# Side-chain replacements in a minibinder for a response regulator receiver protein

The target was a response regulator receiver protein from Cyanophyceae.

Target sequence: MREPNKTPLIVVEDSDEDFEVLQLFMEDMAVANPIYRFTTGDKALDFLYRGQYKSAETATWPSMILLDLNLPGTDGREVLERLKQDEQFREIPIVIFTTNSDPRDIKFCYRKGANGYLIKPVRTEQFEKAVQAFVDYWLNTNTPPEWVELTGIE

Starting binder sequence: EEARTFEIRVKASGKKLKIARSLIRAILHIRLSSDREAGEEAGDLRETVEVIGDTEIYARITSTSREDLRLLRKVVKHLRRRGIEVEREEA

Predicted complex (target, then binder):
């Protein structure tokens, strides 16, 4: 059972507008997870690879990454690939959340180990429903590997 | 469906004004993209968003959609919870 203080959610999203809408809906849904936002793939990778998550007072292993593909600097597809090729980070769930609906990119992401792929709906009420579905499953129902794997050595 | 007009005046500065501006534009931007992708002029959505000096945002939205108005009310509630002064009128 998860503690009342939820583990961090990493959000890699360069659009202030999309991030603010995401925050509005997550707050409306009473999401308690700390949210660490990065506007570039490079900053997200730096945070993970330099162990910056360890230096916070509530430092815990990030349990979830919500990743846009369309990022300045290091592309979201590259971020996904690098993290999923790394033995330390590959088990963190990565859900793509992007406007990109190209079937080839969807297939690429799943082949590279994406745990989900959410196309940002263009209609606001559907955007809200997509965020609700993400919150309900990935934040409130799913048991992240960090919780399980830190107790089992595999 | 009857068109309803929602007017928002946000008085804030600095970071709070940037947050308010981003959120108001994001809600309107998502809606505008939806209308354009439908391939038809919605006809029922009109909006104006102005930043007045460094301290005020005025937004006026006219829509026939109950979902538009519901979402705008959520925006107002959210901004007020963050201590941002918001005046609104709905007709």

Every structure and outcome here reflects a computed prediction of the interface, and none was measured in a laboratory.

## I19A/I30L

I19A/I30L was expected to improve binding. Both replacements lay in the binder's first helix. Ile19 had rested against target Glu20, which the smaller alanine only grazed. Leu30 kept isoleucine's contact with target Val21 but exchanged Thr124 for the loop residue Val122. Binder Ser22 also reached target Asp16, while binder Val75 drew away from target Leu24. Leucine may have fitted better between the two valines, though neither replacement was tested alone. This mutant became the best design so far.

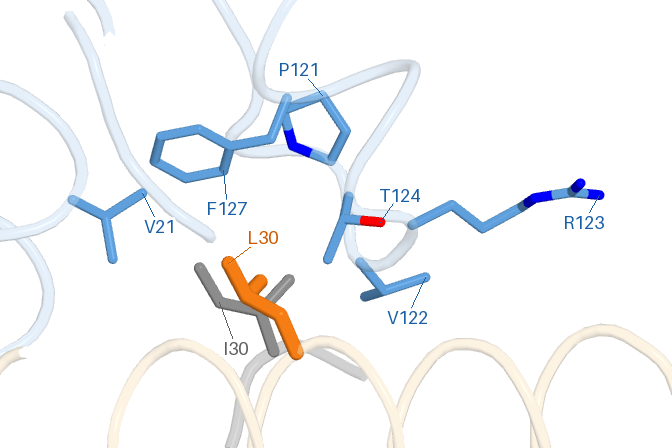
I30L is shown near target Val21, Val122 and Thr124, with the old side chain gray, the new one orange and target residues blue. The close-ups each come from a single predicted structure, whose polar contacts are dashed; some don't hold up in repeat predictions, and the text doesn't count them.

## L23A/A26L/S34W

Relative to the best design so far, L23A/A26L/S34W greatly weakened the predicted association. No reliable binding arrangement emerged. In the first helix, Leu23 had lain against target Glu20, Val21 and Leu24, Ala26 against Glu17, and Ser34 had hydrogen-bonded to the target's Val122 backbone. The mutant probably removed useful hydrophobic surface at position 23 while crowding the other two sites.

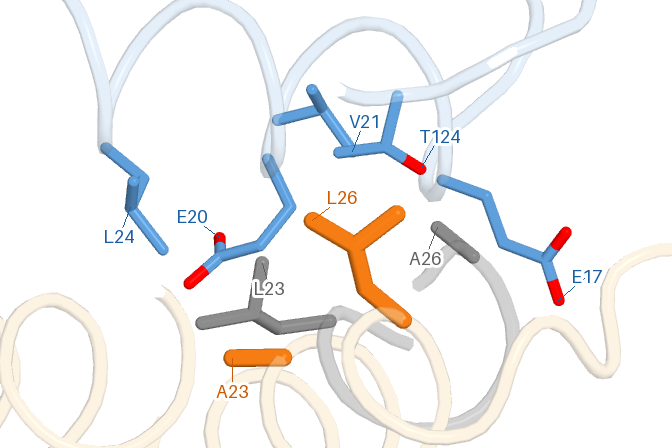
A26L and L23A are shown with target Glu17, Glu20, Val21 and Leu24.

## S22P/L23Y/R31K/K74Y

For S22P/L23Y/R31K/K74Y, the prediction was a large setback. The complex could not be modelled with confidence. Proline, which tends to disrupt helices, replaced a serine touching target Asp16, and bulky tyrosine replaced Leu23. In the second helix, Tyr74 could not reproduce lysine's salt bridges to target Asp28 and Glu128. Any of these seemed a likelier cause than the conservative replacement of Arg31, which had only brushed target Thr124.

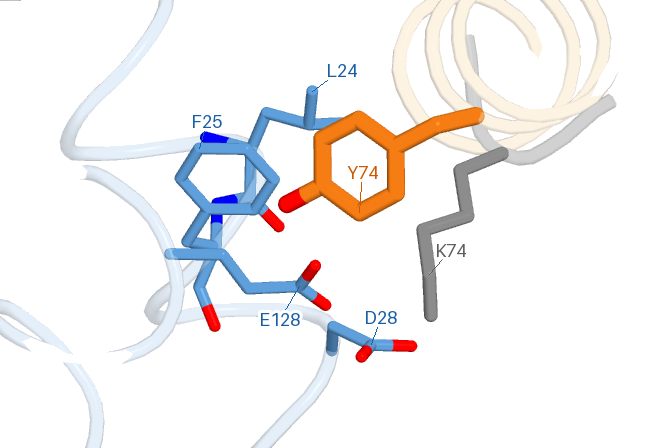
K74Y is shown near target Asp28 and Glu128, with the mutant laid onto the earlier design's pose.

## A19P/L23G/E37Y/R82K

With A19P/L23G/E37Y/R82K, predicted affinity worsened sharply. Gly23 lost leucine's contacts with target Val21 and Leu24 and, like Pro19, scarcely reached Glu20. Tyr37 gained packing against target Arg123, while Lys82, in the second helix, preserved the salt bridge to target Glu20 and added a hydrogen bond to Gln23. Such gains apparently could not offset the missing leucine and the presence of proline and glycine in one helix.

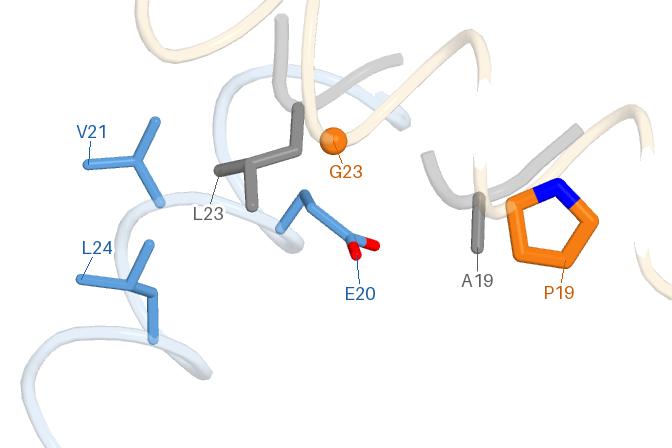
L23G and A19P are shown with target Glu20, Val21 and Leu24.

## A19V/L23E/L30F

A19V/L23E/L30F was expected to weaken binding severely. The prediction gave no dependable placement for the binder. Glu23 would have brought negative charge against target Val21, Leu24 and the acidic Glu20, a plausible source of the loss. Phe30 may also have been too bulky beside target Val21 and Val122. Position 19 had contributed little contact.

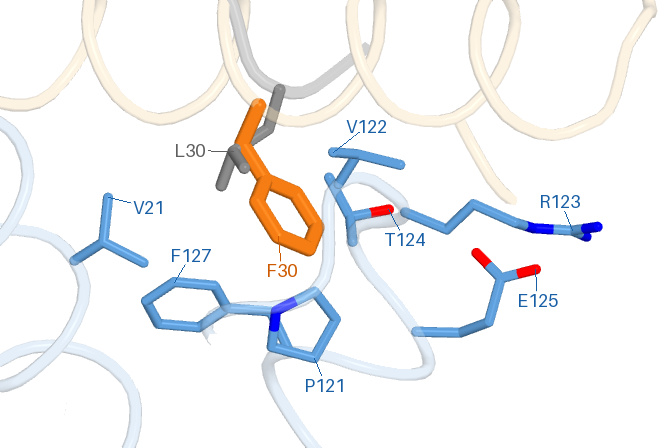
L30F is shown near target Val21 and Val122, with the mutant laid onto the earlier design's pose.

## R25D/A26L/L71I

R25D/A26L/L71I left the modelled association far weaker than that of the best design so far. Its geometry was too uncertain to interpret. Binder Arg25 and Ala26 had both faced target Glu17, which aspartate could repel and leucine could crowd. In the second helix, Leu71 had nestled against target Phe25 and Thr124, and isoleucine, which branches closer to the backbone, may have fitted less well.

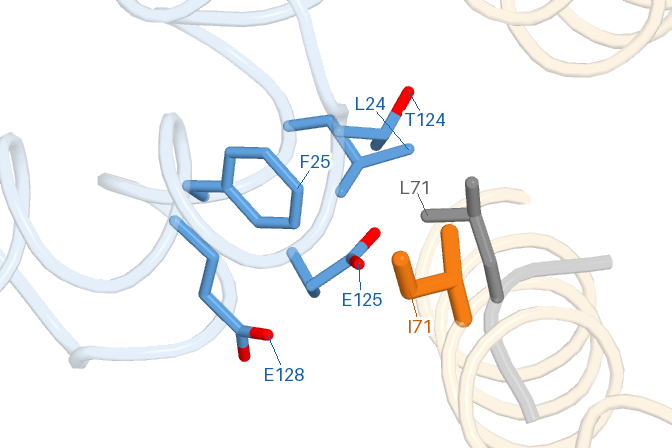
L71I is shown with target Leu24, Phe25, Thr124 and Glu128.

## K18R/L71A

The prediction for K18R/L71A was a major setback. No convincing complex formed in the model. Binder Lys18 had only skimmed target Asp16, and arginine retained its charge. The likelier cause was therefore Ala71, presumably too short to cover target Phe25 and Thr124 as leucine had.

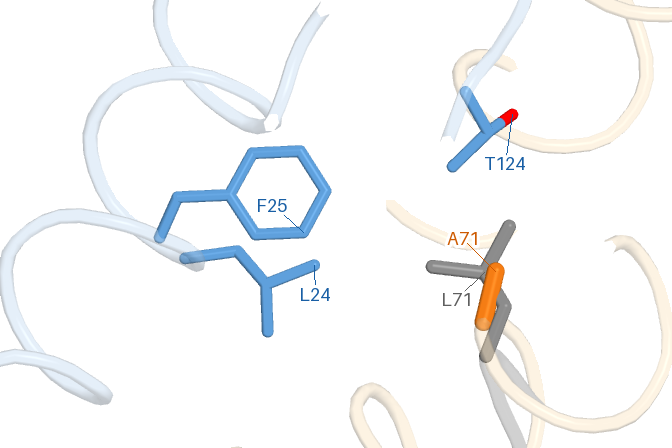
L71A is shown with target Leu24, Phe25 and Thr124.

## L23I/K74R

Predicted affinity worsened with L23I/K74R. Ile23 touched the same target residues as leucine, and Arg74 kept the salt bridges to target Asp28 and Glu128 while leaning on Phe25. Elsewhere, binder Arg70 lost its bridge to target Glu128, and binder His78 stopped packing against target Glu27, which gained a bridge from binder Arg81. These mixed changes did not clearly explain the decline.

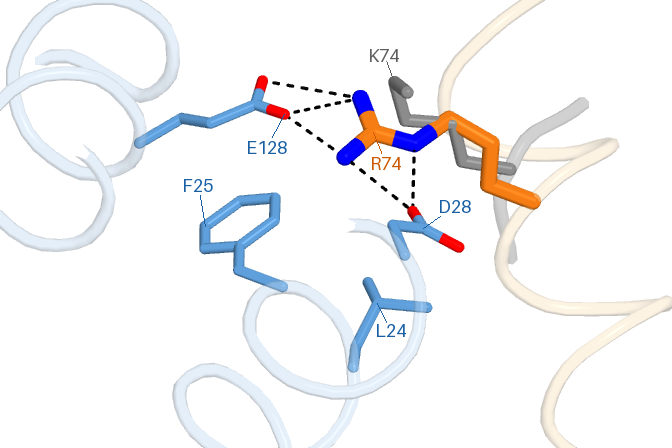
K74R is shown with target Phe25, Asp28 and Glu128.

## S22Y/L30I/R82E

S22Y/L30I/R82E was expected to weaken binding greatly. The binder could not be placed reliably. Glu82 reversed the charge of an arginine paired with target Glu20, probably turning attraction into repulsion, and Tyr22 added bulk beside target Asp16. Ile30 merely restored the starting residue, so it was unlikely to explain so large a loss alone.

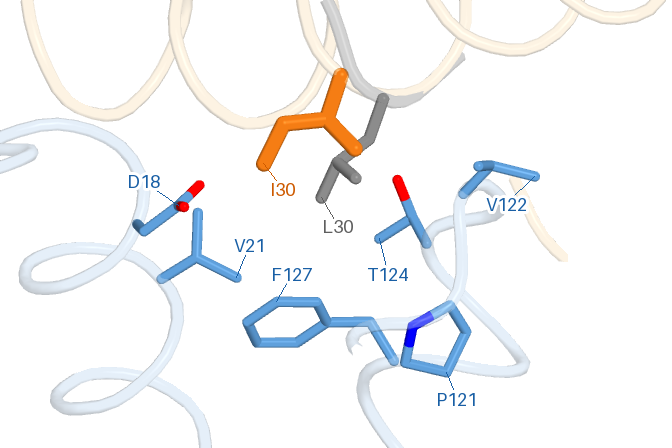
L30I is shown with target Val21, Val122 and Thr124.

## R25H/A26G/L30R

Relative to the best design so far, R25H/A26G/L30R greatly strengthened the predicted association. His25 settled against target Glu17, which arginine had only grazed, whereas Gly26 gave up alanine's packing there. Arg30 left target Val21 and Val122 to form a salt bridge with Asp18 and lie against Phe127. Binder Ile27 gained packing on target Val21 and a backbone hydrogen bond to Thr124, although binder Ser34 lost its bond to target Val122.

Removing the side chain at position 26 may have let the helix sit closer, but the individual contributions were not separated. All three replacements were carried forward.

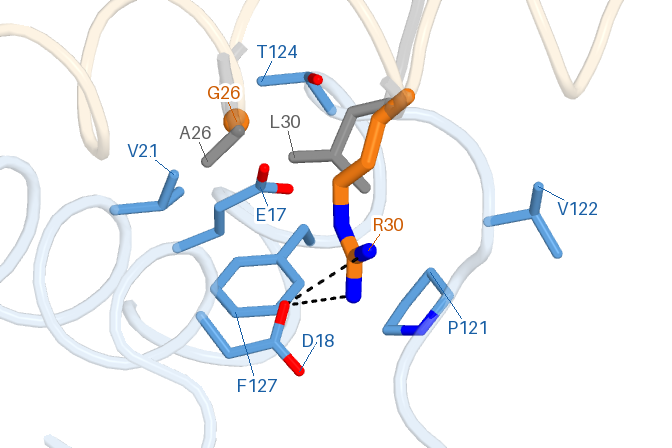
L30R and A26G are shown with target Glu17, Asp18, Val21 and Phe127.

## S33A/S34D/K74R

S33A/S34D/K74R amounted to a neutral change in predicted binding. Position 33 made no stable contact before or after. Asp34 hydrogen-bonded to the backbone of target Arg123 and Thr124, and Arg74 added a salt bridge to target Glu128 alongside that to Asp28. However, binder Ile27 and Leu71 both lost contacts with target Thr124. Gains and losses may have cancelled, and the mutant was not retained.

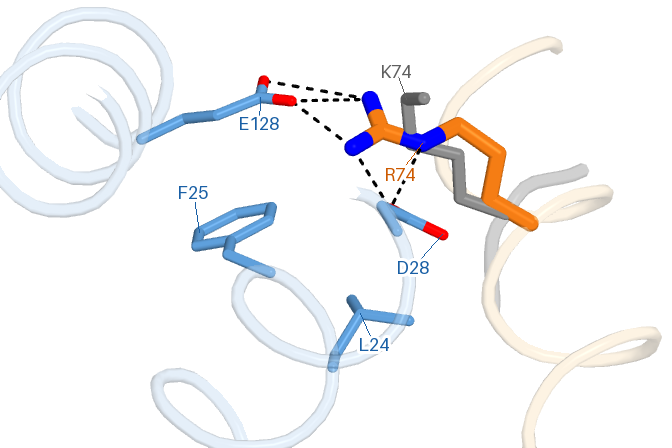
K74R is shown with target Leu24, Phe25, Asp28 and Glu128.

## L23F/I27M/V75T

With L23F/I27M/V75T, predicted affinity fell steeply. Met27 extended isoleucine's contact with target Val21 to Leu24 and Phe25, but Phe23 no longer reached Val21, and binder Leu71 lost target Phe25. Thr75 surrendered a faint contact with target Leu24. The aromatic ring and longer methionine may have disturbed a closely fitted hydrophobic patch.

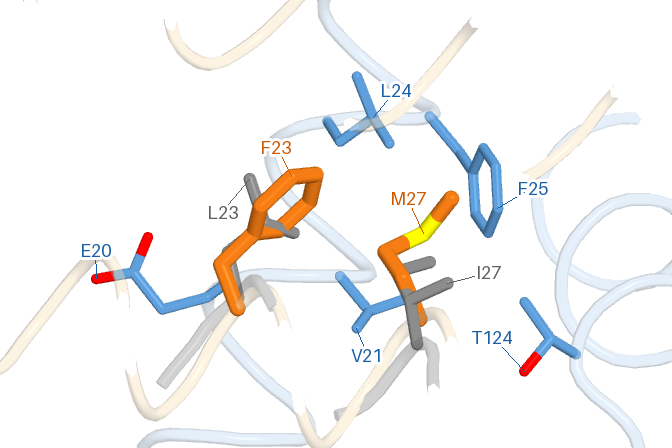
I27M and L23F are shown with target Glu20, Val21, Leu24 and Phe25.

## I27L/D35I/E67R/R82F

I27L/D35I/E67R/R82F was expected to weaken binding substantially. Leu27 still touched target Val21 but lost the backbone hydrogen bond to Thr124, and Ile35 lost a slight contact with target Arg123. In the second helix, Arg67 formed a salt bridge to target Glu125 but approached the positive Arg123. Phe82 abolished the bridge to target Glu20, perhaps the costliest change on this acidic surface.

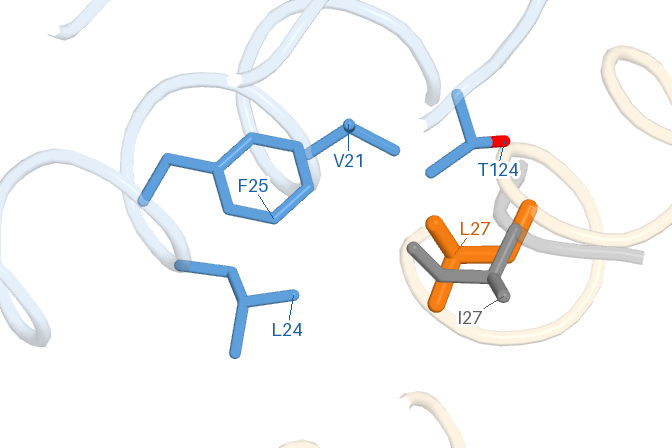
I27L is shown with target Val21, Leu24, Phe25 and Thr124.

## S22A/R30L/L71M/K74R

Compared with the best design so far, S22A/R30L/L71M/K74R strengthened the modelled association. Ala22 kept serine's contacts with target Asp16, Glu17 and Glu20. Leu30 gave up the salt bridge to target Asp18 and packed against Val122, Thr124 and Phe127. Met71 retained target Phe25 but not Thr124, while Arg74 bridged both Asp28 and Glu128. Binder Ser34 also gained hydrogen bonds to the target backbone at Val122 and Thr124.

The Asp18 bridge was evidently dispensable in this combination, perhaps because leucine suited the largely nonpolar surroundings. The mutant became the best design so far.

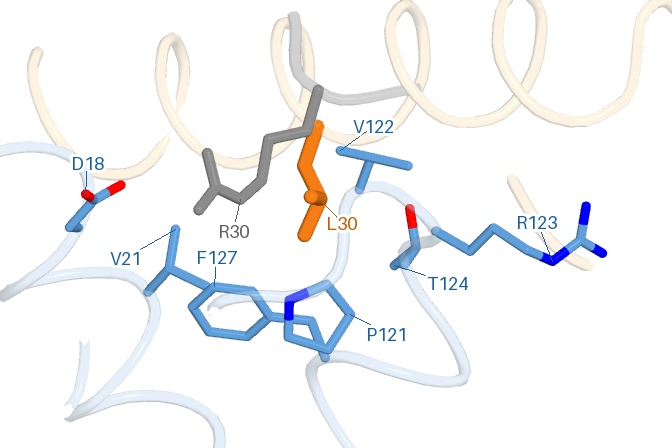
R30L is shown with target Asp18, Val122, Thr124 and Phe127.

## A38K/V75K/R82K

For A38K/V75K/R82K, the predicted result was a large setback. No trustworthy arrangement was found. Lys38 would have put positive charge near target Arg123, and Lys75 a charge beside the hydrophobic target Leu24. These seemed likelier causes than Lys82, which had preserved the salt bridge to target Glu20 in an earlier mutant.

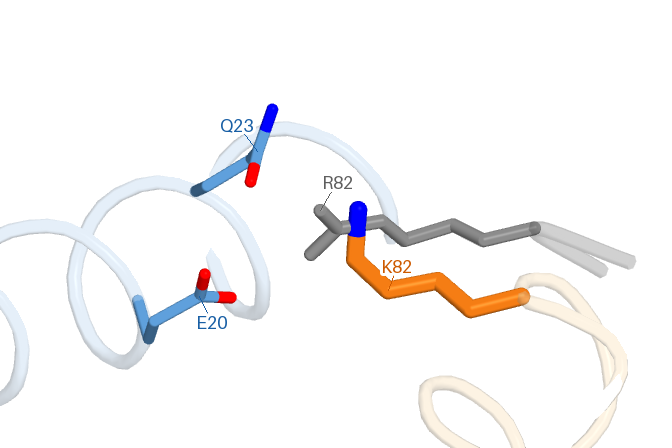
R82K is shown with target Glu20 and Gln23.

## R31L/S34D/E37M

Predicted affinity improved with R31L/S34D/E37M. Leu31, like arginine, only brushed target Thr124. Asp34 hydrogen-bonded to both the backbone and side chain of target Thr124, and Met37 extended its packing from target Val122 to Arg123. Binder Ser33 took over the bond to the Val122 backbone, and binder Leu30 gained a backbone bond to target Thr124.

Aspartate is well suited to accepting hydrogen bonds where a loop enters a helix, as the target's does here. Because S34D had also appeared in a neutral mutant, any benefit probably depended on its neighbors. All three replacements were kept.

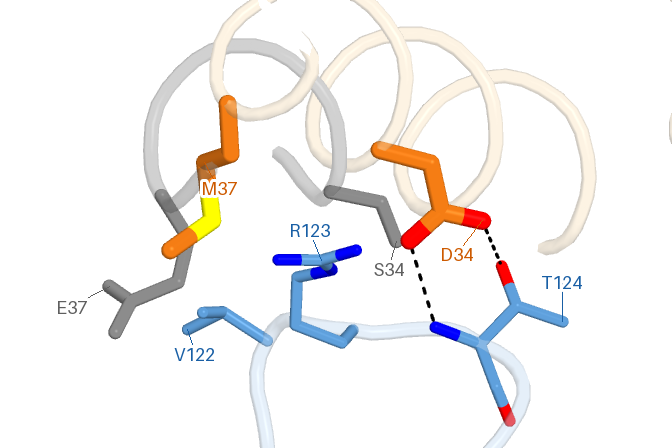
S34D and E37M are shown with target Val122, Arg123 and Thr124.

## M37Y/R74G

M37Y/R74G was expected to weaken binding greatly. The binder shifted to a different orientation. Tyr37 only grazed target Val122, and Gly74 lost the salt bridges to target Asp28 and Glu128. Losing this anchor, and placing flexible glycine in the second helix, plausibly caused the shift.

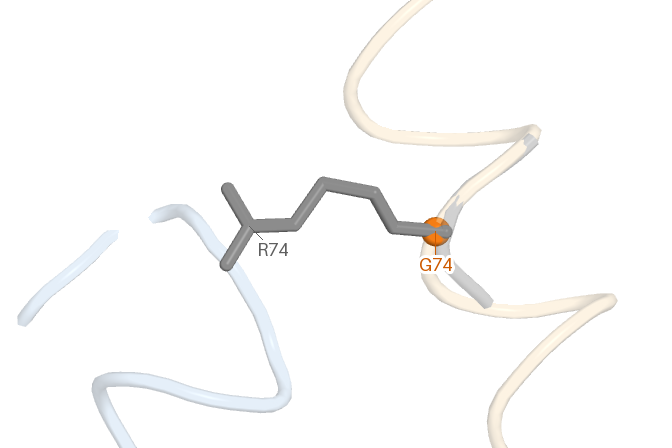
For R74G, the old binder is laid onto the new pose, with no target residue close enough to be drawn.

## The resulting design

The best design overall was the R31L/S34D/E37M mutant, which also carried I19A/S22A/R25H/A26G/I30L/L71M/K74R relative to the start. It was predicted to bind far better than the starting design, with a confidently modelled interface.

Final binder sequence: EEARTFEIRVKASGKKLKAARALIHGILHLLLSDDRMAGEEAGDLRETVEVIGDTEIYARITSTSREDLRMLRRVVKHLRRRGIEVEREEA

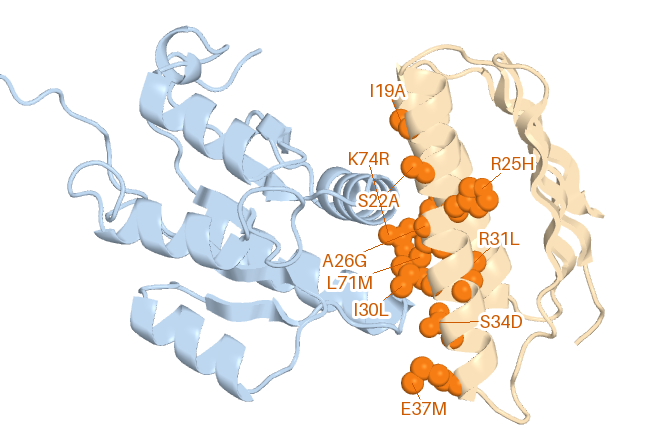
The whole final complex is shown with the target pale blue, the binder pale orange and side chains that differ from the start as orange spheres.

## What the predictions favored

The predictions favored a closely fitted hydrophobic center. Binder Leu23 and Ile27 covered the patch around target Val21 and Leu24, and every mutant altering either fared worse, although always with other replacements present. Leucine or methionine at binder position 71 covered target Phe25. At position 30, leucine or arginine could reach target Phe127.

Around this center, the preferred designs had positive charge at binder positions 74 and 82, facing target Asp28 and Glu128 and target Glu20, respectively, while binder His78 hydrogen-bonded to target Glu27. Near target Glu17, they had small residues at binder positions 22 and 26, with His25 alongside. The target segment from Val122 to Thr124 was best matched by hydrogen bonds from binder Ser33 and Asp34 and flexible packing from Met37.

The predictions argued against bulk at binder positions 22 and 26, shortened side chains at 23 and 71, proline in the first helix, negative charge facing the target's acidic residues, and loss of the positive charges at 74 and 82.